# Side-chain replacements in an antibody Fv against a RelE/ParE family toxin

The surface covered by this antibody Fv spanned helices and strands near the N-terminus of its target, a type II toxin-antitoxin RelE/ParE family toxin from candidate phyla bacteria. All structures and outcomes were computed rather than measured, with each predicted complex judged at its interface.

Target sequence: MMKVSADKRIEQFLGKLPKEDKARVNRTVQFFKDKGFLLDERYLKKLTKSIWELRPGRVRLLFGVVNDEAVVVNGFIKKTQKTPKKEIDLALNRIKKYL

Starting Fv: VH: EVQLLESGPELVRLGASVKVSCKASGYTITDFYMYWVKQSHGKSLEWIGYINPGSGGASYNQKFKGKATLTVDKSSSTAFMHLNSLTSEDSAVYYCARDGFFDPAGYAMDYWGQGTSVTVSS VL: DIVMTQAAPSVPVTPGESVSISCRSSKSLKNAAGGSSLYWFLQRPGQSPQLLIYRAEDLYSGVPDRFSGSGSGTAFTLRISKVEAEDVGVYYCMQSGSTPYTFGGGTKLDVK

Predicted structure:
């Protein structure tokens, strides 16, 4: 079972989500904890060498792997099909704090 | 308003089985893990295991493997715990509690059922 | 299994005073994000446990701010300032860093 933790800023983002979006996040993270990187590409995508994306509905959660644990470092609402470079860059910058 | 409503008290014979129910309302049951916790004599709490209500997959504390079976009926929004081959050591209050997925999570075990008293008589 | 120890089985307190309840884990509860996978619950007489503190230090929504949590790694403290009569009950710590999840033995707050 995959361990998932989050940067504290993600808690604030999640706390502001509408109920429906929170529910989809919970379900998708639950699937990821159970399946890990075997999870269907509809829910999980690799964005860079070190950054992955979980895709719960219209919400996006960007994470990197630290000591065999997924650390979510950025979250946002999808507005375009392609993940904005600024969100990827923010995730890359934040993941450095965790190694 | 989130609520977990458990079934009523059970008085059961040694060697029999019991099934405790936990009905979820105020949220979609498949959106959270459902945990089960045992409390003997109003003392320590013991984690029994959890079920993923979406997949039906359950995981158990090794101590309760073979004793407890966790299931969910999605259509009635109800989780169940079945205890088999009851002994006096199984006399306790049993709680259901929902749980989130992040570790550490801001939603972990934030709502509990009221508890189901199970008394095993000889 | 991670052993959670609450050394004091009970603590007497007078309303208006402050009290601290200690909890120790046999293994570090620090996760990769730097948080501690530790929770505090209150069980009032005849009631189900209720969440007070998560992530060792974070106050659950609706819990009065006279409750606070501190600590990291293997040693944790729940502090209650200006104890009120309604704070009576048993306080449990719980770890979620490793399955099976485990609870401390509880500390009864005996409010006079």
């Amino acid at each position: 079972m995959m361990k998932v933790s989050a940067d504290k800023r993600i808690e604030q983002f999640l706390g502001k989500l509408p109920k429906e979006d929170k529910a989809r996040v919970n379900r998708t993270v639950q699937f990821f904890k159970d399946k890990g990187f075997l999870l269907d590409e509809r829910y999980l995508k690799k964005l860079t060498k070190s950054i992955w994306e979980l895709r719960p509905g219209r919400v996006r959660l960007l994470f990197g792997v630290v000591n065999d644990e997924a650390v979510v470092v950025n979250g946002f609402i999808k507005k375009t099909q392609k993940t904005p470079k600024k969100e990827i860059d923010l995730a890359l910058n934040r993941i450095k704090k965790y190694l | 308003e989130v609520q977990l409503l458990e079934s009523g008290p059970e008085l059961v014979r040694l060697g029999a089985s019991v099934k405790v129910s936990c009905k979820a309302s105020g949220y979609t049951i498949t959106d959270f893990y459902m945990y089960w916790v045992k409390q003997s004599h109003g003392k320590s709490l013991e984690w029994i295991g959890y079920i993923n209500p979406g997949s039906g997959g359950a995981s158990y504390n090794q101590k309760f493997k073979g004793k407890a079976t966790l299931t969910v009926d999605k259509s009635s929004s109800t989780a169940f715990m079945h205890l088999n081959s009851l002994t006096s050591e199984d006399s306790a209050v049993y709680y259901c509690a929902r749980d989130g997925f992040f570790d550490p999570a801001g939603y972990a075990m934030d709502y509990w059922g009221q508890g189901t008293s199970v008394t095993v008589s000889s | 299994d991670i052993v959670m120890t609450q050394a004091a089985p009970s603590v007497p307190v007078t309303p208006g005073e402050s009290v601290s309840i200690s909890c120790r884990s046999s293994k570090s509860l620090k996760n990769a994000a730097g948080g501690s996978s530790l929770y505090w619950f209150l069980q009032r007489p005849g009631q189900s446990p209720q969440l007070l503190i998560y992530r060792a230090e974070d106050l659950y929504s609706g819990v009065p701010d006279r409750f606070s949590g501190s600590g990291s790694g293997t040693a944790f403290t729940l502090r209650i300032s200006k104890v009120e009569a309604e704070d009576v009950g048993v306080y449990y710590c719980m770890q979620s860093g490793s399955t099976p999840y485990t609870f401390g033995g509880g500390t009864k707050l005996d409010v006079k």

The prefixes H: and L: mark the antibody's heavy and light chains, numbered sequentially rather than by an antibody scheme; unprefixed residues belong to the target. Each mutant was made from, and compared with, the current lead, initially the starting Fv.

## H:F102L and L:A32G

The bottom line on H:F102L with L:A32G was much poorer predicted binding. H:F102 in CDR-H3 had rested against hydrophobic V4, A6, L14, V25 and V29, and L:A32 in CDR-L1 against V66 and E69. Both replacements removed nonpolar bulk, a plausible cause, although the mutant could not be placed reliably.

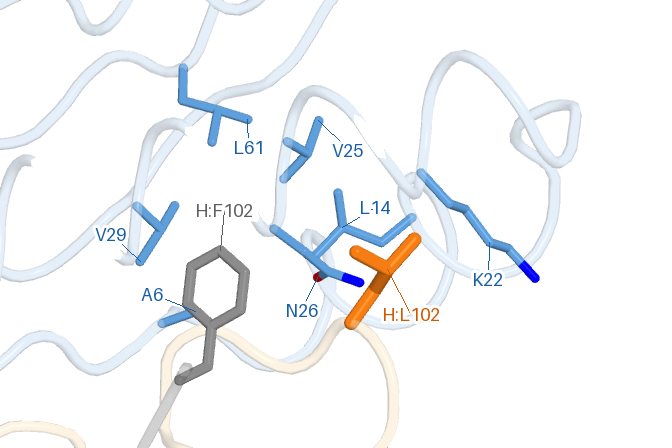
H:F102L near A6, L14 and V29, laid onto the earlier pose, with the old side chain gray, the new one orange and target residues blue. Here and below, any dashes link polar atoms that lie close in one sampled model; only those that persist from model to model count as bonds in the text.

## H:F101L and L:A33G

In the H:F101L, L:A33G mutant, modelled binding was far weaker than in the current lead. H:F101 in CDR-H3 had lain along helical N26, V29 and Q30, whereas L:A33 only brushed the target. Lost ring contact or a looser CDR-L1 may have mattered, but the pose was uncertain.

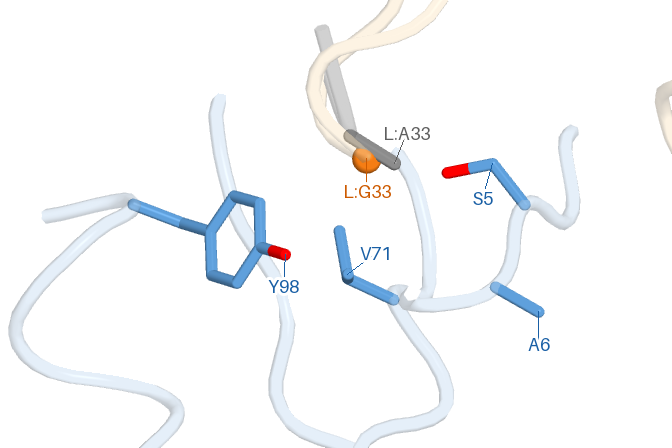
L:A33G beside S5, A6, V71 and Y98.

## H:F32Y and L:A33P

The predicted consequence of H:F32Y with L:A33P was greatly weakened binding. H:F32 in CDR-H1 had only grazed N26, and L:A33 was similarly peripheral. These slight contacts did not explain the loss, and no dependable pose emerged.

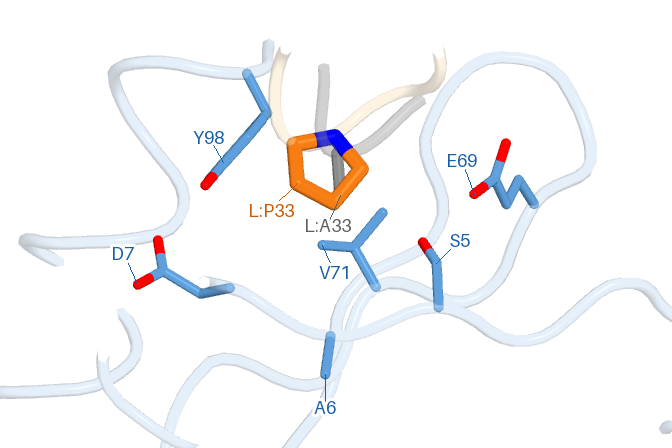
L:A33P beside S5, A6, E69 and V71.

## H:T28D and H:P53L

H:T28D with H:P53L gave poorer predicted binding. H:T28 in CDR-H1 had no steady contact, and H:P53 in CDR-H2 just reached Q30. Removing proline might have altered the loop, but the mutant's placement was too uncertain to tell.

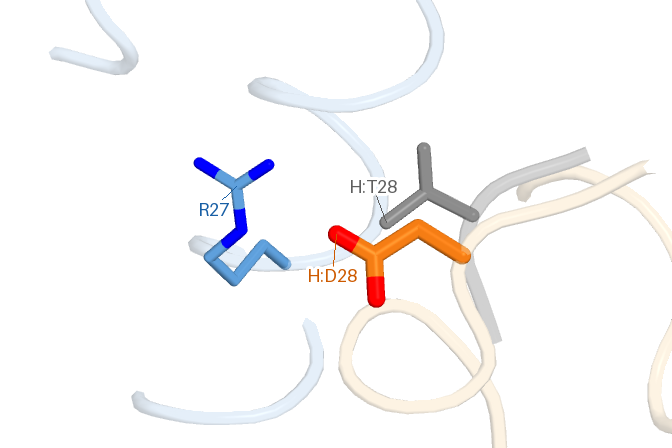
H:T28D near R27.

## H:F101L and L:A32V

With H:F101L and L:A32V, the modelled association was weaker than in the current lead. The H:F101 ring was again removed, while branched valine replaced an alanine whose backbone hydrogen-bonded to E69. Crowding there was conceivable, though the new contacts were unresolved.

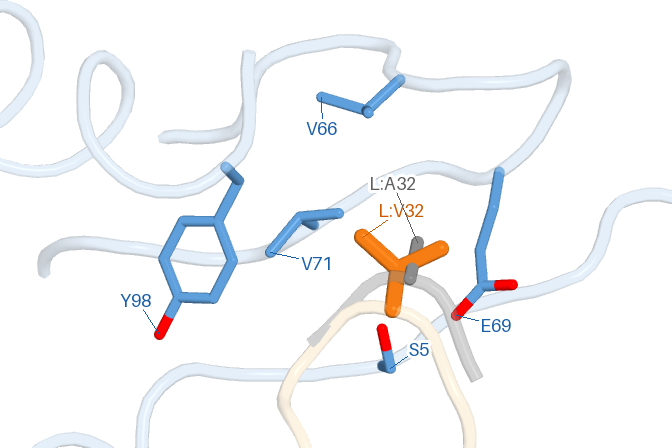
L:A32V beside V66, E69 and V71.

## H:P104L and L:G35D

H:P104L with L:G35D strengthened predicted binding, and this mutant became the current lead. Proline in CDR-H3 had only skimmed S5; leucine reached V4, A6, L14, V29 and V72, a hydrophobic pocket suited to its aliphatic side chain. H:F102 gave up V4 and V29 and gained K22, while H:D103 formed a salt bridge with K33. In CDR-L1, L:D35 took over the salt bridge to K8 from L:D58. Either replacement could have contributed.

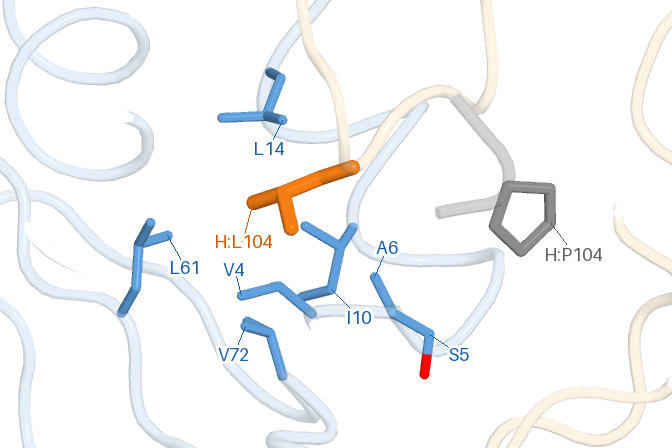
H:P104L among V4, A6, L14 and V72, with the old binder laid onto the new pose.

## H:F32H and H:L104W

The net result of H:F32H with H:L104W was essentially unchanged predicted binding, so the current lead stood. Histidine grazed N26 and Q30 as phenylalanine had. Tryptophan kept leucine's contacts and added K33 and L61, suggesting that the pocket could accommodate a larger side chain without evident benefit.

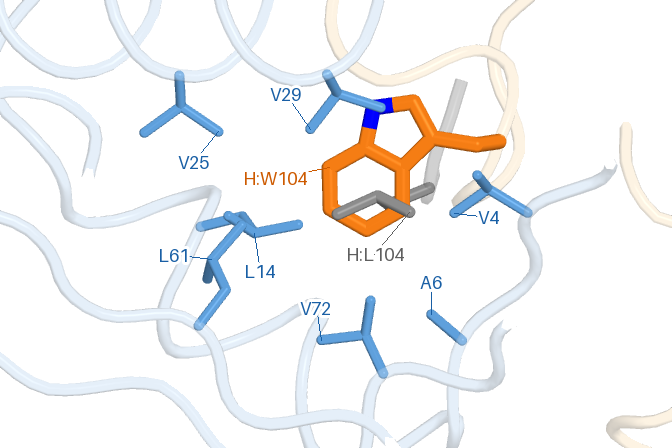
H:L104W among V4, L14, V29 and L61.

## H:F101M and L:R55L

In the H:F101M, L:R55L mutant, computed binding was far weaker than in the current lead. H:F101 had by now settled against K22, and L:R55 in CDR-L2 had paired with E11. Leucine cannot form that salt bridge, a possible cost, but no trustworthy pose was obtained.

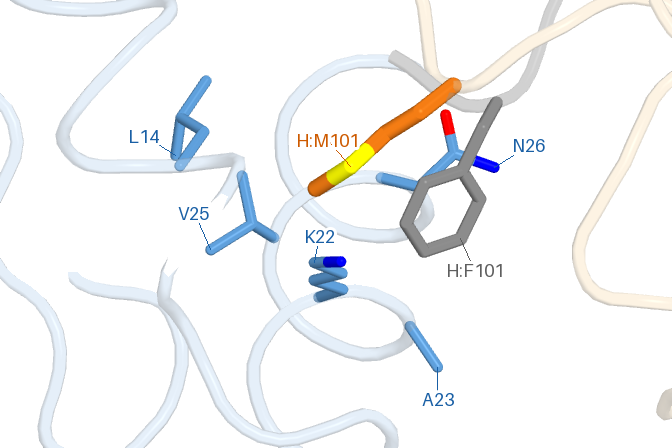
H:F101M near K22, A23 and N26.

## L:A32F and L:Y54K

The expected consequence of L:A32F with L:Y54K was a large loss of binding. Phenylalanine may have been too bulky beside V66 and E69, and lysine removed the framework tyrosine's hydrogen bond to E11. An uncertain pose left both explanations open.

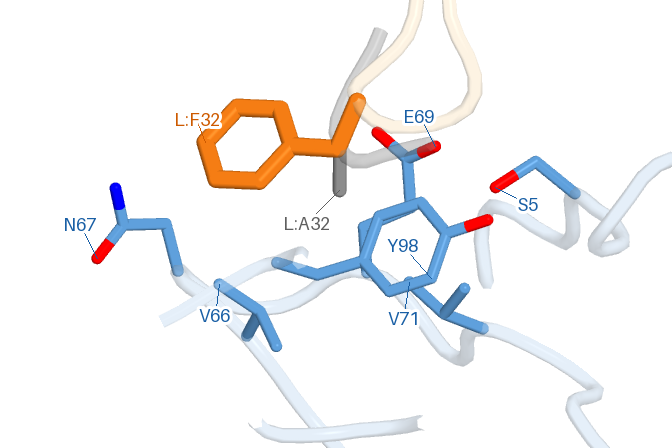
L:A32F beside V66, E69 and V71.

## H:N52Y and L:G97T

H:N52Y with L:G97T left predicted binding about the same, and neither was kept. In CDR-H2, a hydrogen bond to D34 gave way to ring contacts with Q30 and F31, perhaps an even exchange. In CDR-L3, threonine preserved glycine's hydrogen bond to K3, which required only the backbone.

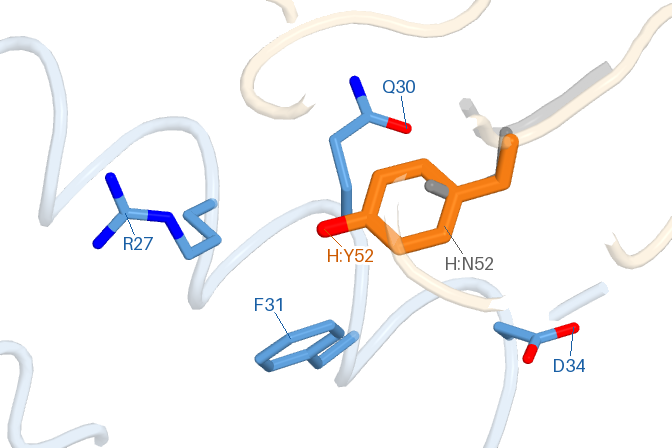
H:N52Y near Q30, F31 and D34.

## H:D31I and H:F102W

With H:D31I and H:F102W, modelled binding fell far below that of the current lead. Isoleucine in CDR-H1 could not reproduce aspartate's salt bridge to R27, and tryptophan enlarged a ring already lodged against L14, K22, V25 and N26. Either might have been responsible; the mutant's position remained unresolved.

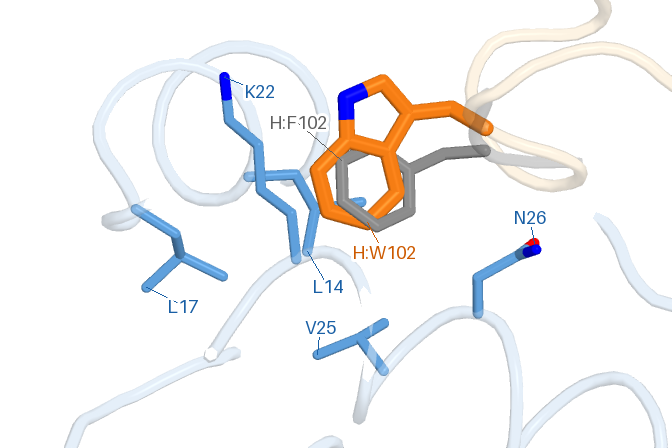
H:F102W near L14, K22, V25 and N26.

## H:S55R and H:L104N

H:S55R with H:L104N greatly weakened predicted binding. H:S55 in CDR-H2 had scarcely reached D34, whereas H:L104 occupied the hydrophobic pocket. Burying a polar amide there was probably unfavorable, although the pose was unreliable and arginine could also have contributed.

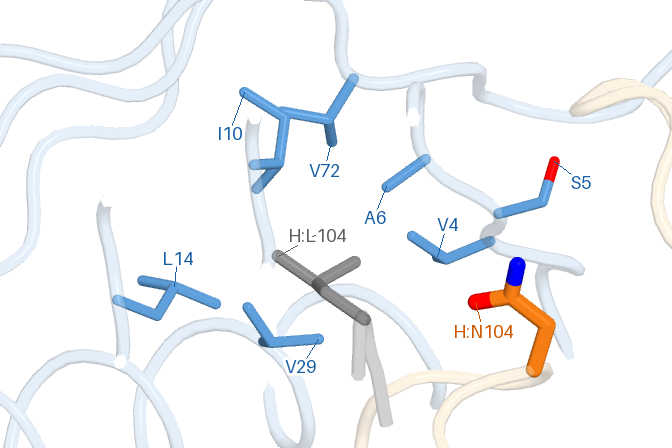
H:L104N near V4, L14, V29 and V72, laid onto the earlier pose.

## H:D103N and H:L104I

The bottom line on H:D103N with H:L104I was greatly improved predicted binding, and the pair entered the current lead. Asparagine lost the K33 salt bridge, and isoleucine retained only V4, L14 and V29. In CDR-H1, however, H:D31 gained packing against R27, and H:Y33 gained contact with D34 and a backbone hydrogen bond to Q30. The CDR-H3 replacements may together have seated CDR-H1 better against the helix.

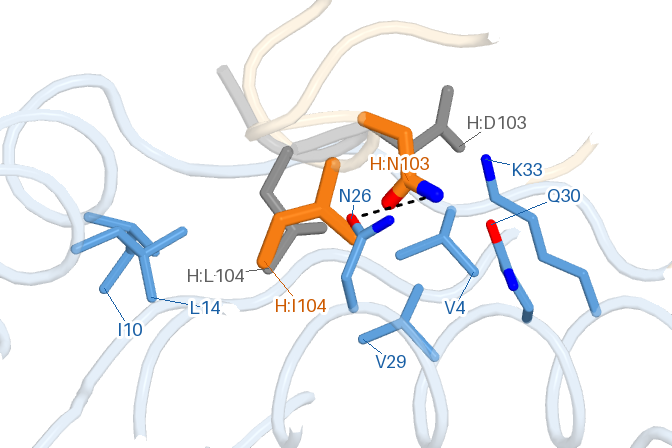
H:L104I and H:D103N with V4, L14, V29 and K33.

## H:N52Y and H:S55T

In the H:N52Y, H:S55T mutant, predicted binding was weaker than in the current lead. Tyrosine met Q30 but lost asparagine's hydrogen bond to D34, and threonine made no steady contact. H:Y33 also lost its hold on D34, suggesting a disturbance of the polar network there.

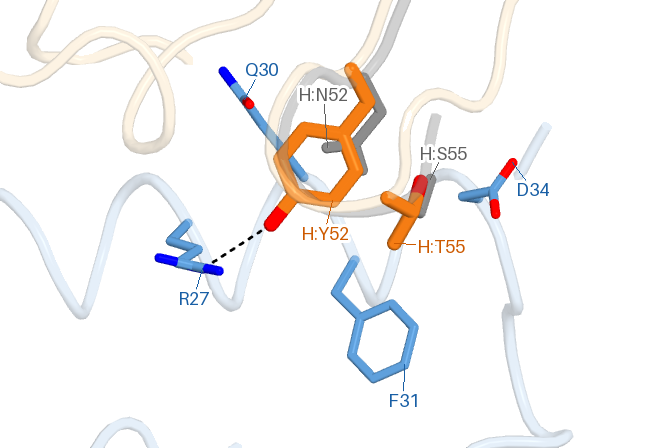
H:N52Y and H:S55T near Q30, F31 and D34.

## H:N52Y and H:F101Y

The computed consequence of H:N52Y with H:F101Y was severely weakened binding. H:Y52 lay against Q30 and F31, and both H:N52's and H:Y33's hydrogen bonds to D34 disappeared. H:Y101 kept the K22 contact, so the contacts did not fully explain the size of the loss.

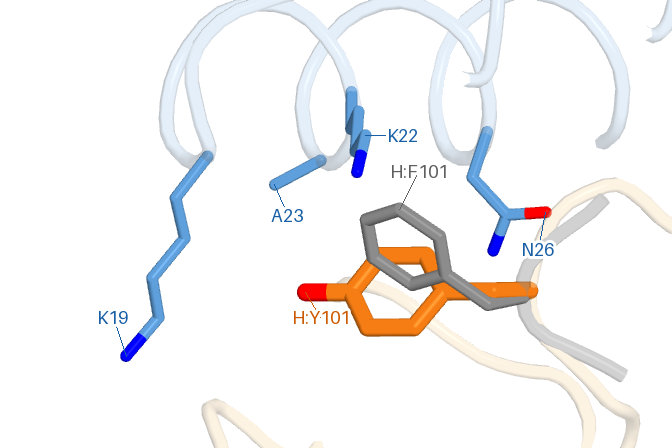
H:F101Y near K19, K22, A23 and N26.

## H:Y33F and H:F102I

H:Y33F with H:F102I resulted in poorer predicted binding. Lacking the hydroxyl, H:F33 still touched Q30 but lost the hydrogen bonds to Q30 and D34. H:I102 kept L14 while losing G15 and K22. New backbone hydrogen bonds from H:F32 and H:N103 apparently did not compensate.

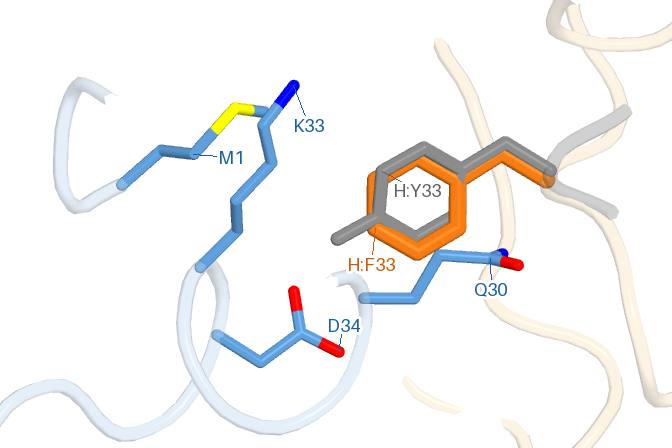
H:Y33F near Q30, K33 and D34.

## H:N52Y and H:F101E

With H:N52Y and H:F101E, the modelled association was weaker than in the current lead. Glutamate only brushed K22 and N26, forming no salt bridge. H:Y52 again met Q30 and F31 as both hydrogen bonds to D34 vanished. Tyrosine had been tolerated in an earlier lead, so its effect may have depended on the surrounding replacements.

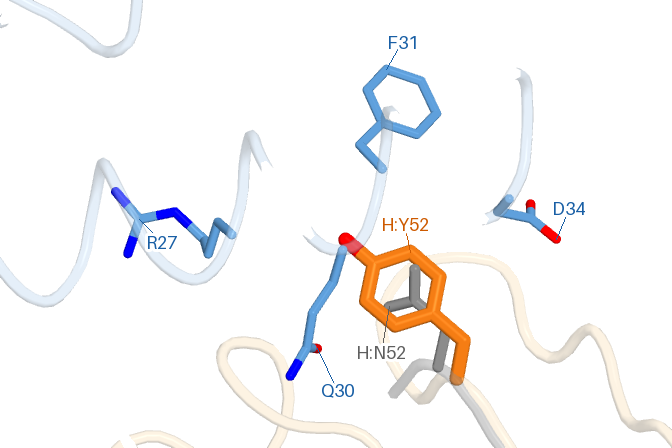
H:N52Y beside Q30, F31 and D34.

## The resulting design and the target's preferences

The best design carried H:D103N, H:P104I and L:G35D. It was predicted to bind far better than the starting Fv, with moderate confidence in its interface.

Final Fv: VH: EVQLLESGPELVRLGASVKVSCKASGYTITDFYMYWVKQSHGKSLEWIGYINPGSGGASYNQKFKGKATLTVDKSSSTAFMHLNSLTSEDSAVYYCARDGFFNIAGYAMDYWGQGTSVTVSS VL: DIVMTQAAPSVPVTPGESVSISCRSSKSLKNAAGDSSLYWFLQRPGQSPQLLIYRAEDLYSGVPDRFSGSGSGTAFTLRISKVEAEDVGVYYCMQSGSTPYTFGGGTKLDVK

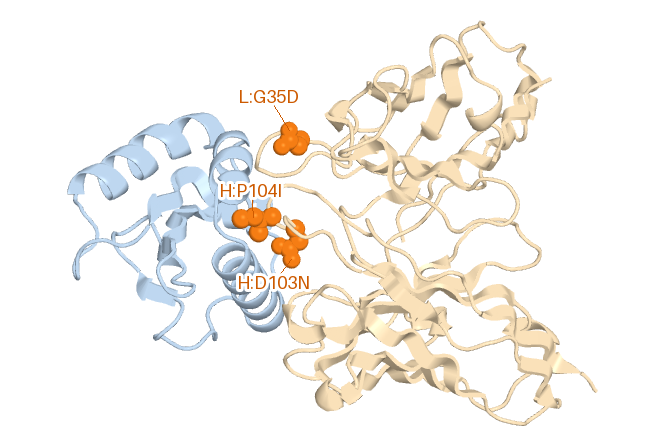
The final complex, with the target pale blue, the binder pale orange and side chains differing from the start as orange spheres.

Because replacements came in pairs, preferences at single positions remained inferences. The predictions favored a hydrophobic side chain at H:104 against V4, L14 and V29, best as isoleucine alongside H:N103, and phenylalanines at H:101 and H:102 against K22 and L14. Around this core they favored matched polar partners: acidic H:D31 for R27, hydrogen-bonding H:Y33 and H:N52 for D34, and L:Y54 and basic L:R55 for E11. Small L:A32 suited V66 and E69, while L:97 held K3 through its backbone as either glycine or threonine.

The changes to avoid, on these predictions, were a polar residue at H:104, replacement of either CDR-H3 phenylalanine, altered size at L:32, and loss of the partners for R27, D34 or E11.